Scientist: The target is the cyanobacterial ATP synthase epsilon chain: MGLSLKVISPDRTVVDAETDEVILPSTTGQLGILTDHAPLMSALETGVLRYRQNNAWQTVALMGGFVEVEANEAIVLVTQAELGSEIDPTKARVELEAAEKHLATVKLEDRQEMIRAKQNVRRARARVQATTAV

The starting nanobody, numbered sequentially rather than by an antibody scheme, is: EVQLVESGGGLVQPGGSLRLSCAASGGTFDNYRHGWFRQAPGKEREFVAAINEEERFWAYADSVKGRFTISADNSKNTAYLQMNSLKPEDTAVYYCAKYNRGVYLDWGQGTLVTVSS

Backbone model:
């Protein structure tokens, strides 16, 4: 393993692992980081981070933040993150359906609730996607 | 103990500008790595901008690109966020953060920015 990955939320380190590949939900699309990647910093959006450990992919559902890559370290700072293995797939699907139904009921003129409802759907979708760990 | 104090918030009309400051004191941090986040009423905290000044890297959320500029003055242990062309949707409490490899993300108390006509 040639790349150190840390995923940090305000209150804890969610991932501290060695890996050979990380795939990140960059604001410009999927961003892949391999060993000896050039230094970079990129904004991240709500989505699924994937990393390879022991020839198996692991997933993290995350909310927005950024990544810094330097010297074979990838440090991901986000506002929230959950390991895919810790998410109940059935509960996540129920929560996504509820978030989608709620969004459909929000009046267009209620801008604050529309923004919140859309963000809730994005978060719920990322959590469901993280449970499919492939 | 490291303390982060944000300042520079206030009331501004759409199209206006503000400069936020984040002063760090009380400890030893890597002075080159700073970030800004914000939280609007009823919303979750979101990323705004980050900088690693020594390596000259920076990142911005899409919603602020071209309007906001992050910078730092390491001799004053202070980070800055220049906010231009402000919009009502930029209304939020803005938090600065310092980060380093292996060190907790440390947060300030926040400074309120209100963009309203």
């Amino acid at each position: 393993m040639g790349l150190s990955l840390k995923v940090i939320s305000p209150d804890r380190t969610v991932v501290d692992a060695e890996t050979d590949e990380v795939i990140l939900p960059s604001t410009t699309g999927q961003l892949g980081i391999l060993t000896d990647h050039a230094p970079l910093m990129s904004a991240l959006e709500t989505g699924v981070l994937r990393y390879r450990q022991n020839n198996a992919w692991q997933t993290v559902a995350l909310m927005g933040g950024f990544v810094e890559v330097e010297a074979n370290e990838a440090i991901v700072l986000v506002t929230q993150a959950e390991l895919g293995s810790e998410i109940d797939p059935t509960k996540a699907r129920v929560e996504l359906e509820a978030a989608e139904k709620h969004l459909a009921t929000v009046k267009l003129e209620d801008r604050q609730e529309m923004i919140r409802a859309k963000q809730n759907v994005r978060r719920a979708r990322a959590r469901v996607q993280a449970t499919t760990a492939v | 103990e490291v303390q982060l104090v944000e300042s520079g918030g206030g009331l501004v009309q759409p199209g206006g500008s503000l400069r936020l400051s984040c002063a760090a004191s009380g400890g030893t941090f890597d002075n080159y790595r700073h970030g800004w986040f914000r939280q609007a009423p009823g919303k979750e905290r979101e990323f705004v901008a980050a900088i690693n000044e020594e390596e000259r890297f920076w990142a911005y959320a899409d919603s602020v690109k071209g309007r906001f500029t992050i910078s730092a003055d390491n001799s004053k242990n202070t980070a800055y966020l220049q906010m231009n062309s402000l919009k009502p949707e930029d209304t939020a409490v803005y938090y600065c953060a310092k980060y380093n490899r292996g060190v907790y993300l440390d947060w300030g108390q926040g400074t309120l920015v209100t963009v309203s006509s």

Where does it sit?

Colleague: On a face made mostly of strands. The target offers hydrophobic M41, F66, I75 and L77, bordered by acidic E68, E70 and E73, and the nanobody meets it with its CDRs and framework. All structures and effects here are predictions, with no binding measurements behind them.

Scientist: What does R101W in the binder's CDR3 do?

Colleague: The mutant ranks about level with the parent, which stays. Tryptophan gives up the salt bridge to target E70, but still lies against E70, E73 and I75 and hydrogen-bonds to E73, which may compensate.

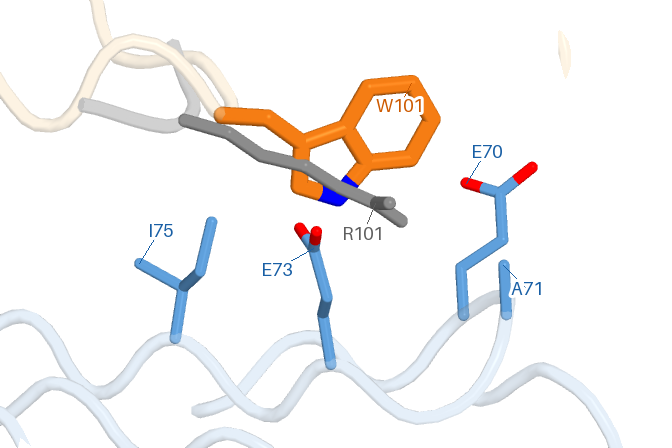
R101W beside target E70, E73 and I75, with the old side chain gray, the new one orange and the target blue. These views use one predicted model apiece and draw its polar contacts as dashes; the text goes by what most predictions agree on, which may be fewer bonds.

Scientist: And I51F with N52Y, in CDR2?

Colleague: Computed binding goes down sharply, so both are dropped. In the parent, I51 grazes target M41 and N52 hydrogen-bonds to target E68. The mutant has no reliable placement, so crowding by the new rings is only a guess.

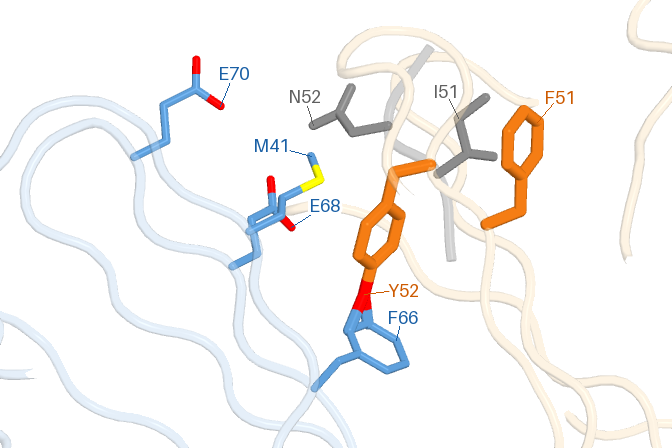
I51F and N52Y with target M41, F66, E68 and E70.

Scientist: How about A50L in CDR2 with Y99N in CDR3?

Colleague: That is expected to be a much weaker binder, and is discarded. The parent's A50 rests on target M41 and F66, while Y99 covers F66 and L77 and hydrogen-bonds to E68. Again the mutant's position is uncertain. Enlarging the alanine or losing the ring could each disturb this hydrophobic patch.

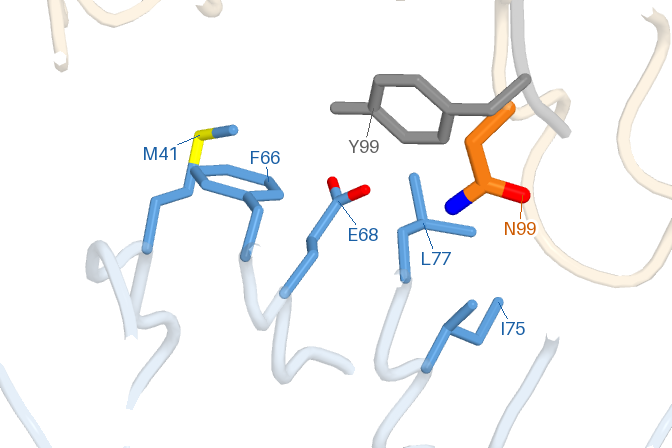
Y99N with target M41, F66, E68, I75 and L77.

Scientist: What about G102Q in CDR3?

Colleague: It ranks higher and becomes the parent. Glycine brushes target K6, whereas glutamine has no lasting contact, and binder R101 stops lying against target E70. The contacts don't explain the gain, though replacing glycine may restrain the loop.

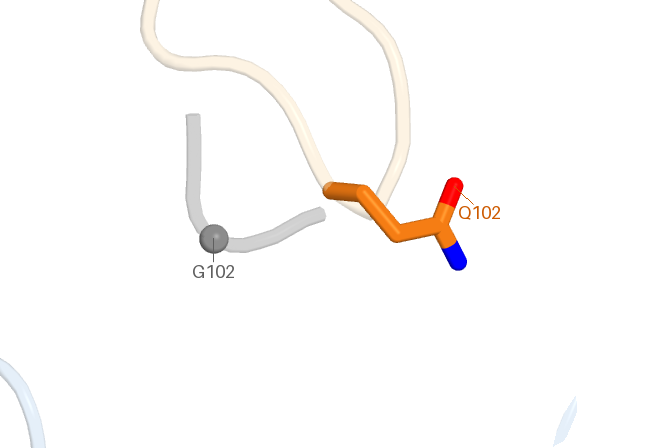
G102Q, with the old binder overlaid on the new pose and no target residue near enough to show.

Scientist: Then F57R with W58T, in CDR2?

Colleague: The pair is predicted to boost binding and is carried forward. Phenylalanine touches target P39 and M41; arginine touches L40 too, and its charge may suit this acidic face. Position 58 only skims M41 either way. Binder framework E89 also gains a salt bridge to target R111. Neither mutation can take sole credit.

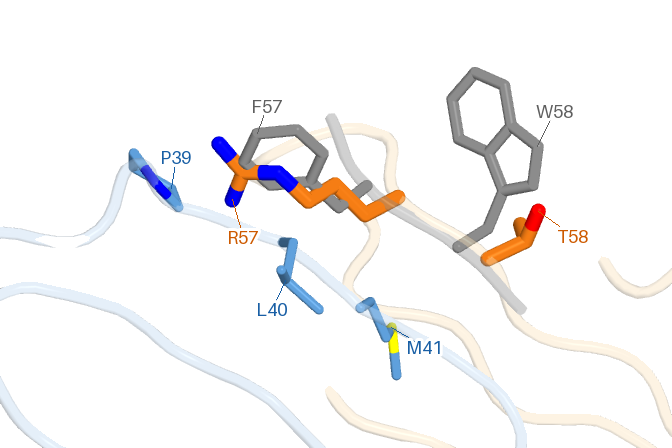
F57R and W58T beside target P39, L40 and M41.

Scientist: Nearby, what does A59K do?

Colleague: It is expected to reduce affinity, so alanine stays. Alanine sits against target S42 and A43, while lysine reaches to F66 instead. Binder R57 gains a salt bridge to target E68 but leaves P39 and L40. A small side chain probably lets this strand lie closer.

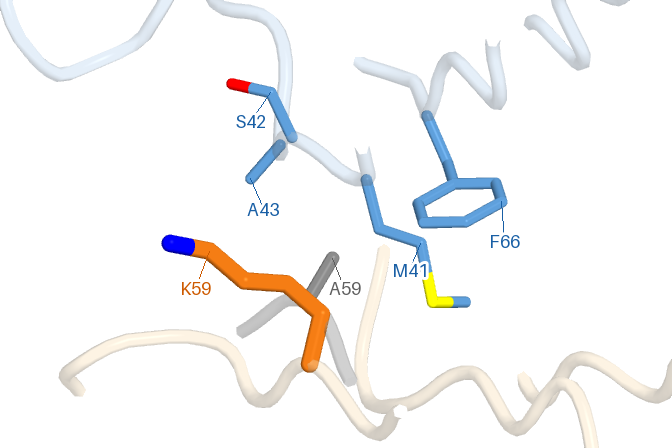
A59K with target M41, S42, A43 and F66.

Scientist: And V103S with L105Q, in CDR3?

Colleague: Computed binding goes up, and both join the parent. Neither old residue has a stable contact at this stage. S103 lightly touches target I8 and L77, Q105 stays clear, and binder Y104 gains a hydrogen bond to the target's V78 backbone. Polar residues may help the loop settle.

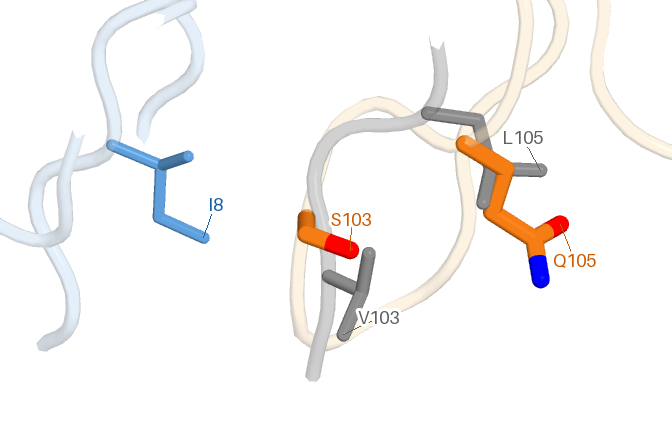
V103S and L105Q with target I8.

Scientist: What happens with A50I and S103M?

Colleague: The mutant ranks far lower and is set aside. Isoleucine adds target M41 to alanine's F66 contact, and methionine reaches target K6, I8 and I75. But binder A59 loses target S42, binder Y104 loses I8 and S9, and binder E55 nears the like-charged E68. The extra bulk may displace its neighbours.

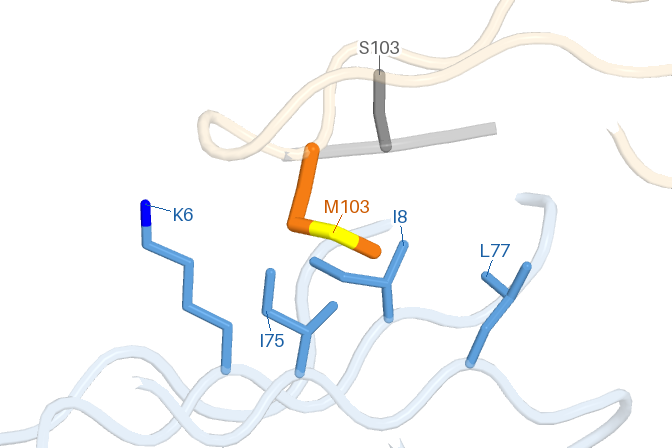
S103M with target K6, I8, I75 and L77.

Scientist: What about R33Q in CDR1 with A50W?

Colleague: They are predicted to diminish binding greatly, and neither is kept. The salt bridge from position 33 to target E68 becomes a hydrogen bond, and tryptophan spreads over target M41, F66 and L77. The binder shifts, pulling its R57 off target P39 and L40. Every enlargement of A50 so far fares badly, suggesting limited room, though each comes with a second mutation.

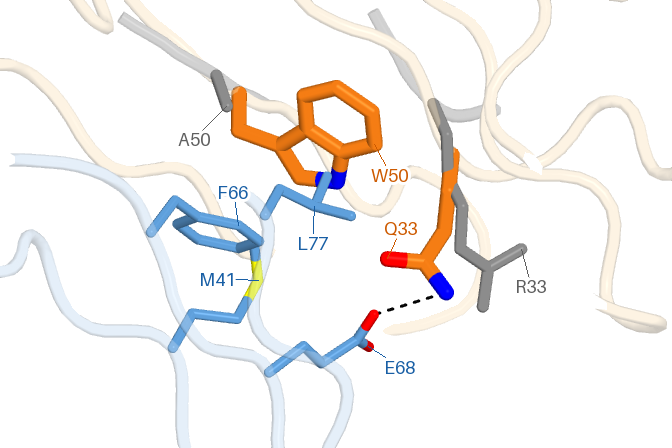
R33Q and A50W with target M41, F66, E68 and L77.

Scientist: And Y99P?

Colleague: Computed binding goes down, so the parent stands. Tyrosine contacts target F66 and L77, but proline reaches only L77, and binder R101 loses its salt bridge to target E70. Proline offers less surface and may also bend the base of CDR3.

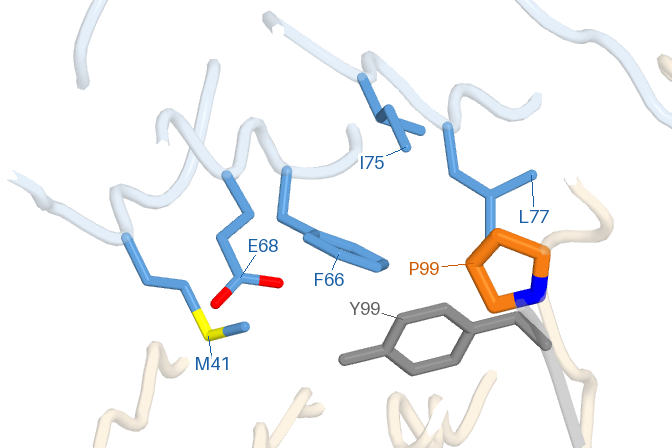
Y99P with target M41, F66, E68, I75 and L77.

Scientist: How does R57I fare?

Colleague: It is expected to be a weaker binder, so arginine remains. Isoleucine holds target L40 and M41 but misses P39. Arginine's reach, and perhaps its charge, seem to suit this spot better.

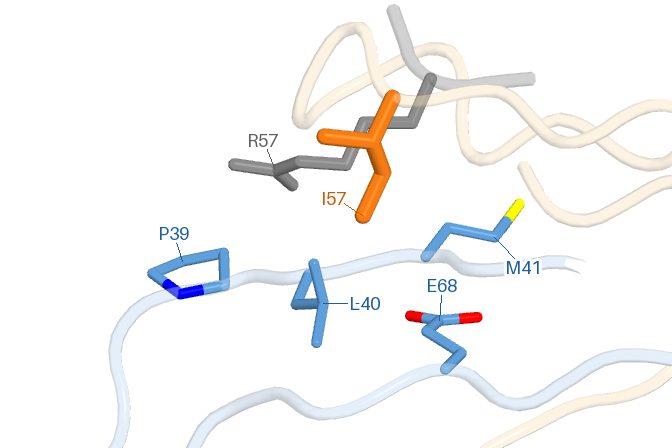
R57I beside target P39, L40, M41 and E68.

Scientist: What does R101Y do?

Colleague: This mutant ranks lower and is dropped. Salt bridges to target E70 and E73 give way to contacts with E68, E73 and I75 and a backbone hydrogen bond with target K6. Binder Y104 also loses its bond to target V78. Since tryptophan is tolerated in the starting design, lost charge may not be the whole explanation.

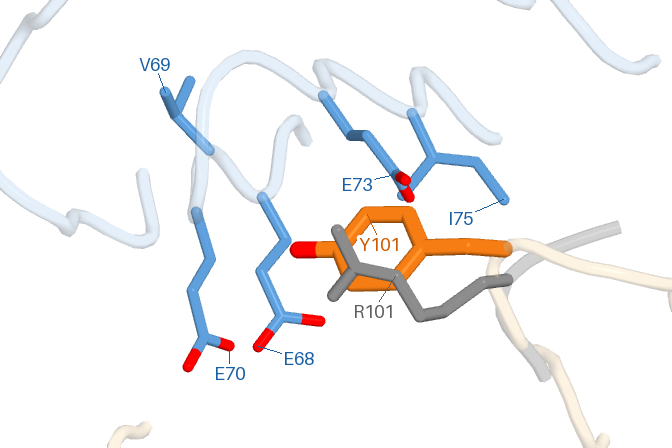
R101Y with target E68, E70, E73 and I75.

Scientist: And Y99H?

Colleague: It is predicted to diminish binding, so tyrosine stays. Histidine still touches target F66 and L77. Binder R57 gains salt bridges to target E68 and E70 but loses P39, and binder Y104 leaves target I8 and S9. A smaller, more polar ring may suit the hydrophobic patch less well.

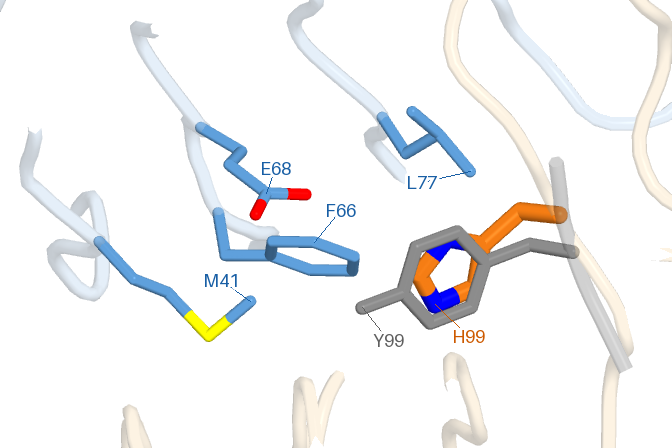
Y99H with target M41, F66, E68 and L77.

Scientist: What about R33I with Y104G?

Colleague: Together they are expected to enhance affinity, and this mutant becomes the parent. Isoleucine trades the salt bridge to target E68 for close contact with F66 and E68. Glycine surrenders tyrosine's contacts with target I8, S9, P10, V78 and L77. The binder shifts: its framework F37, R45 and F47 gain target F66, T79 and A43 respectively, while its E89 loses target R111. The new seating may outweigh the losses, but the two mutations' shares are unknown.

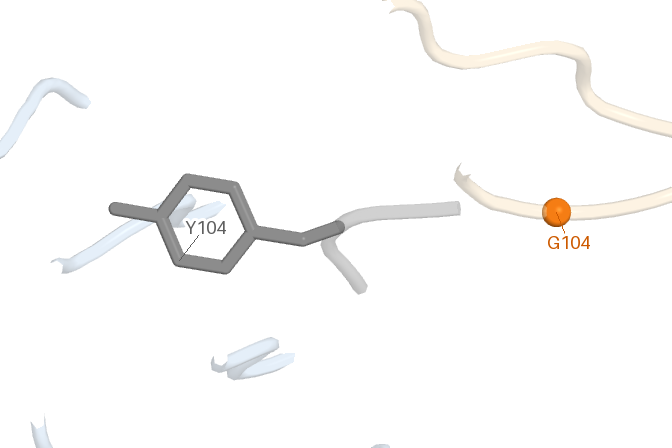
Y104G, with the old binder superimposed on the new pose and no target residue within drawing range.

Scientist: And N52R with R101S?

Colleague: Computed binding is essentially unchanged, and the parent is retained. R52 replaces asparagine's hydrogen bond to target E68 with a salt bridge, while S101 abandons the bridge to target E73. The two effects may cancel.

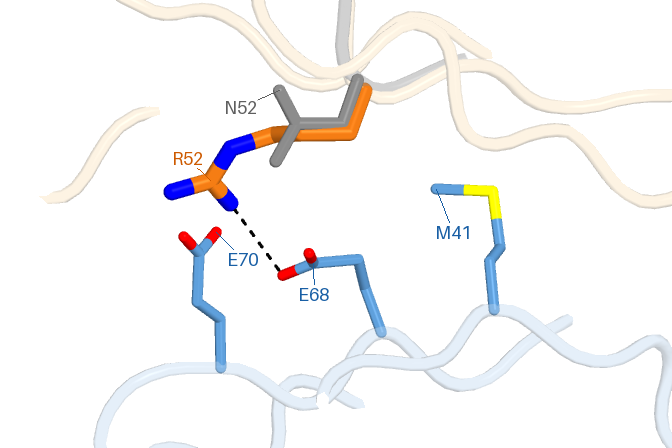
N52R with target M41, E68 and E70.

Scientist: What if N52R comes with Y99P?

Colleague: That ranks lower and is not kept. R52 now forms salt bridges to target E68 and E70. Position 99 moves from target I8 and I75 to I75 and L77, and binder W107 loses L77. Proline is the likelier cause, since it also ranks lower alone in an earlier parent.

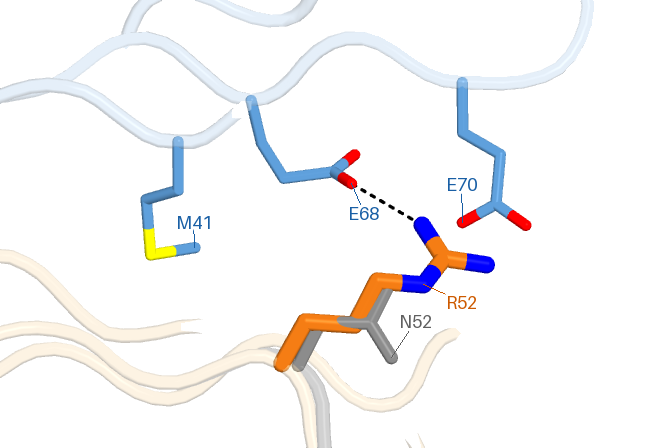
N52R, from the mutant that also carries Y99P, with target M41, E68 and E70.

Scientist: Which design comes out best overall?

Colleague: The one carrying R33I, F57R, W58T, G102Q, V103S, Y104G and L105Q. It is expected to be a far stronger binder than the start, with a confidently modelled interface. Its sequence is: EVQLVESGGGLVQPGGSLRLSCAASGGTFDNYIHGWFRQAPGKEREFVAAINEEERRTAYADSVKGRFTISADNSKNTAYLQMNSLKPEDTAVYYCAKYNRQSGQDWGQGTLVTVSS

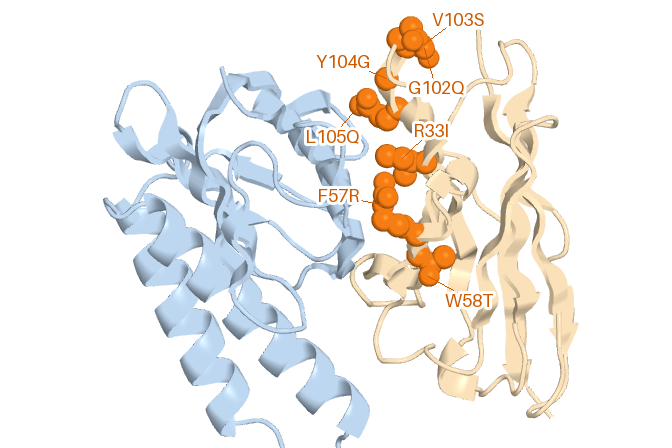
The final complex, with the target pale blue, the binder pale orange and the mutated side chains as orange spheres.

Scientist: So what does this target want from a binder?

Colleague: The predictions favor hydrophobic cover around target F66, supplied by binder I33, F37, F47 and A50, with small residues at 50 and 59 beside target M41. They favor tyrosine at binder 99, which ends up against target I8 and I75, while binder W107 covers target P10 and L77.

At the acidic edge, binder N52 hydrogen-bonds to target E68, and binder R57 combines contact along target P39 to M41 with salt bridges to E68 and E70. Binder R101 pairs with target E73, though it is sometimes replaceable. Binder positions 102 to 105 do well with polar residues or glycine.

The predictions argue against lysine at 59, isoleucine at 57, proline or histidine at 99, tyrosine at 101 and probably bulk at 50. An added salt bridge or hydrophobic contact is no guarantee of better predicted binding when neighbouring contacts are lost.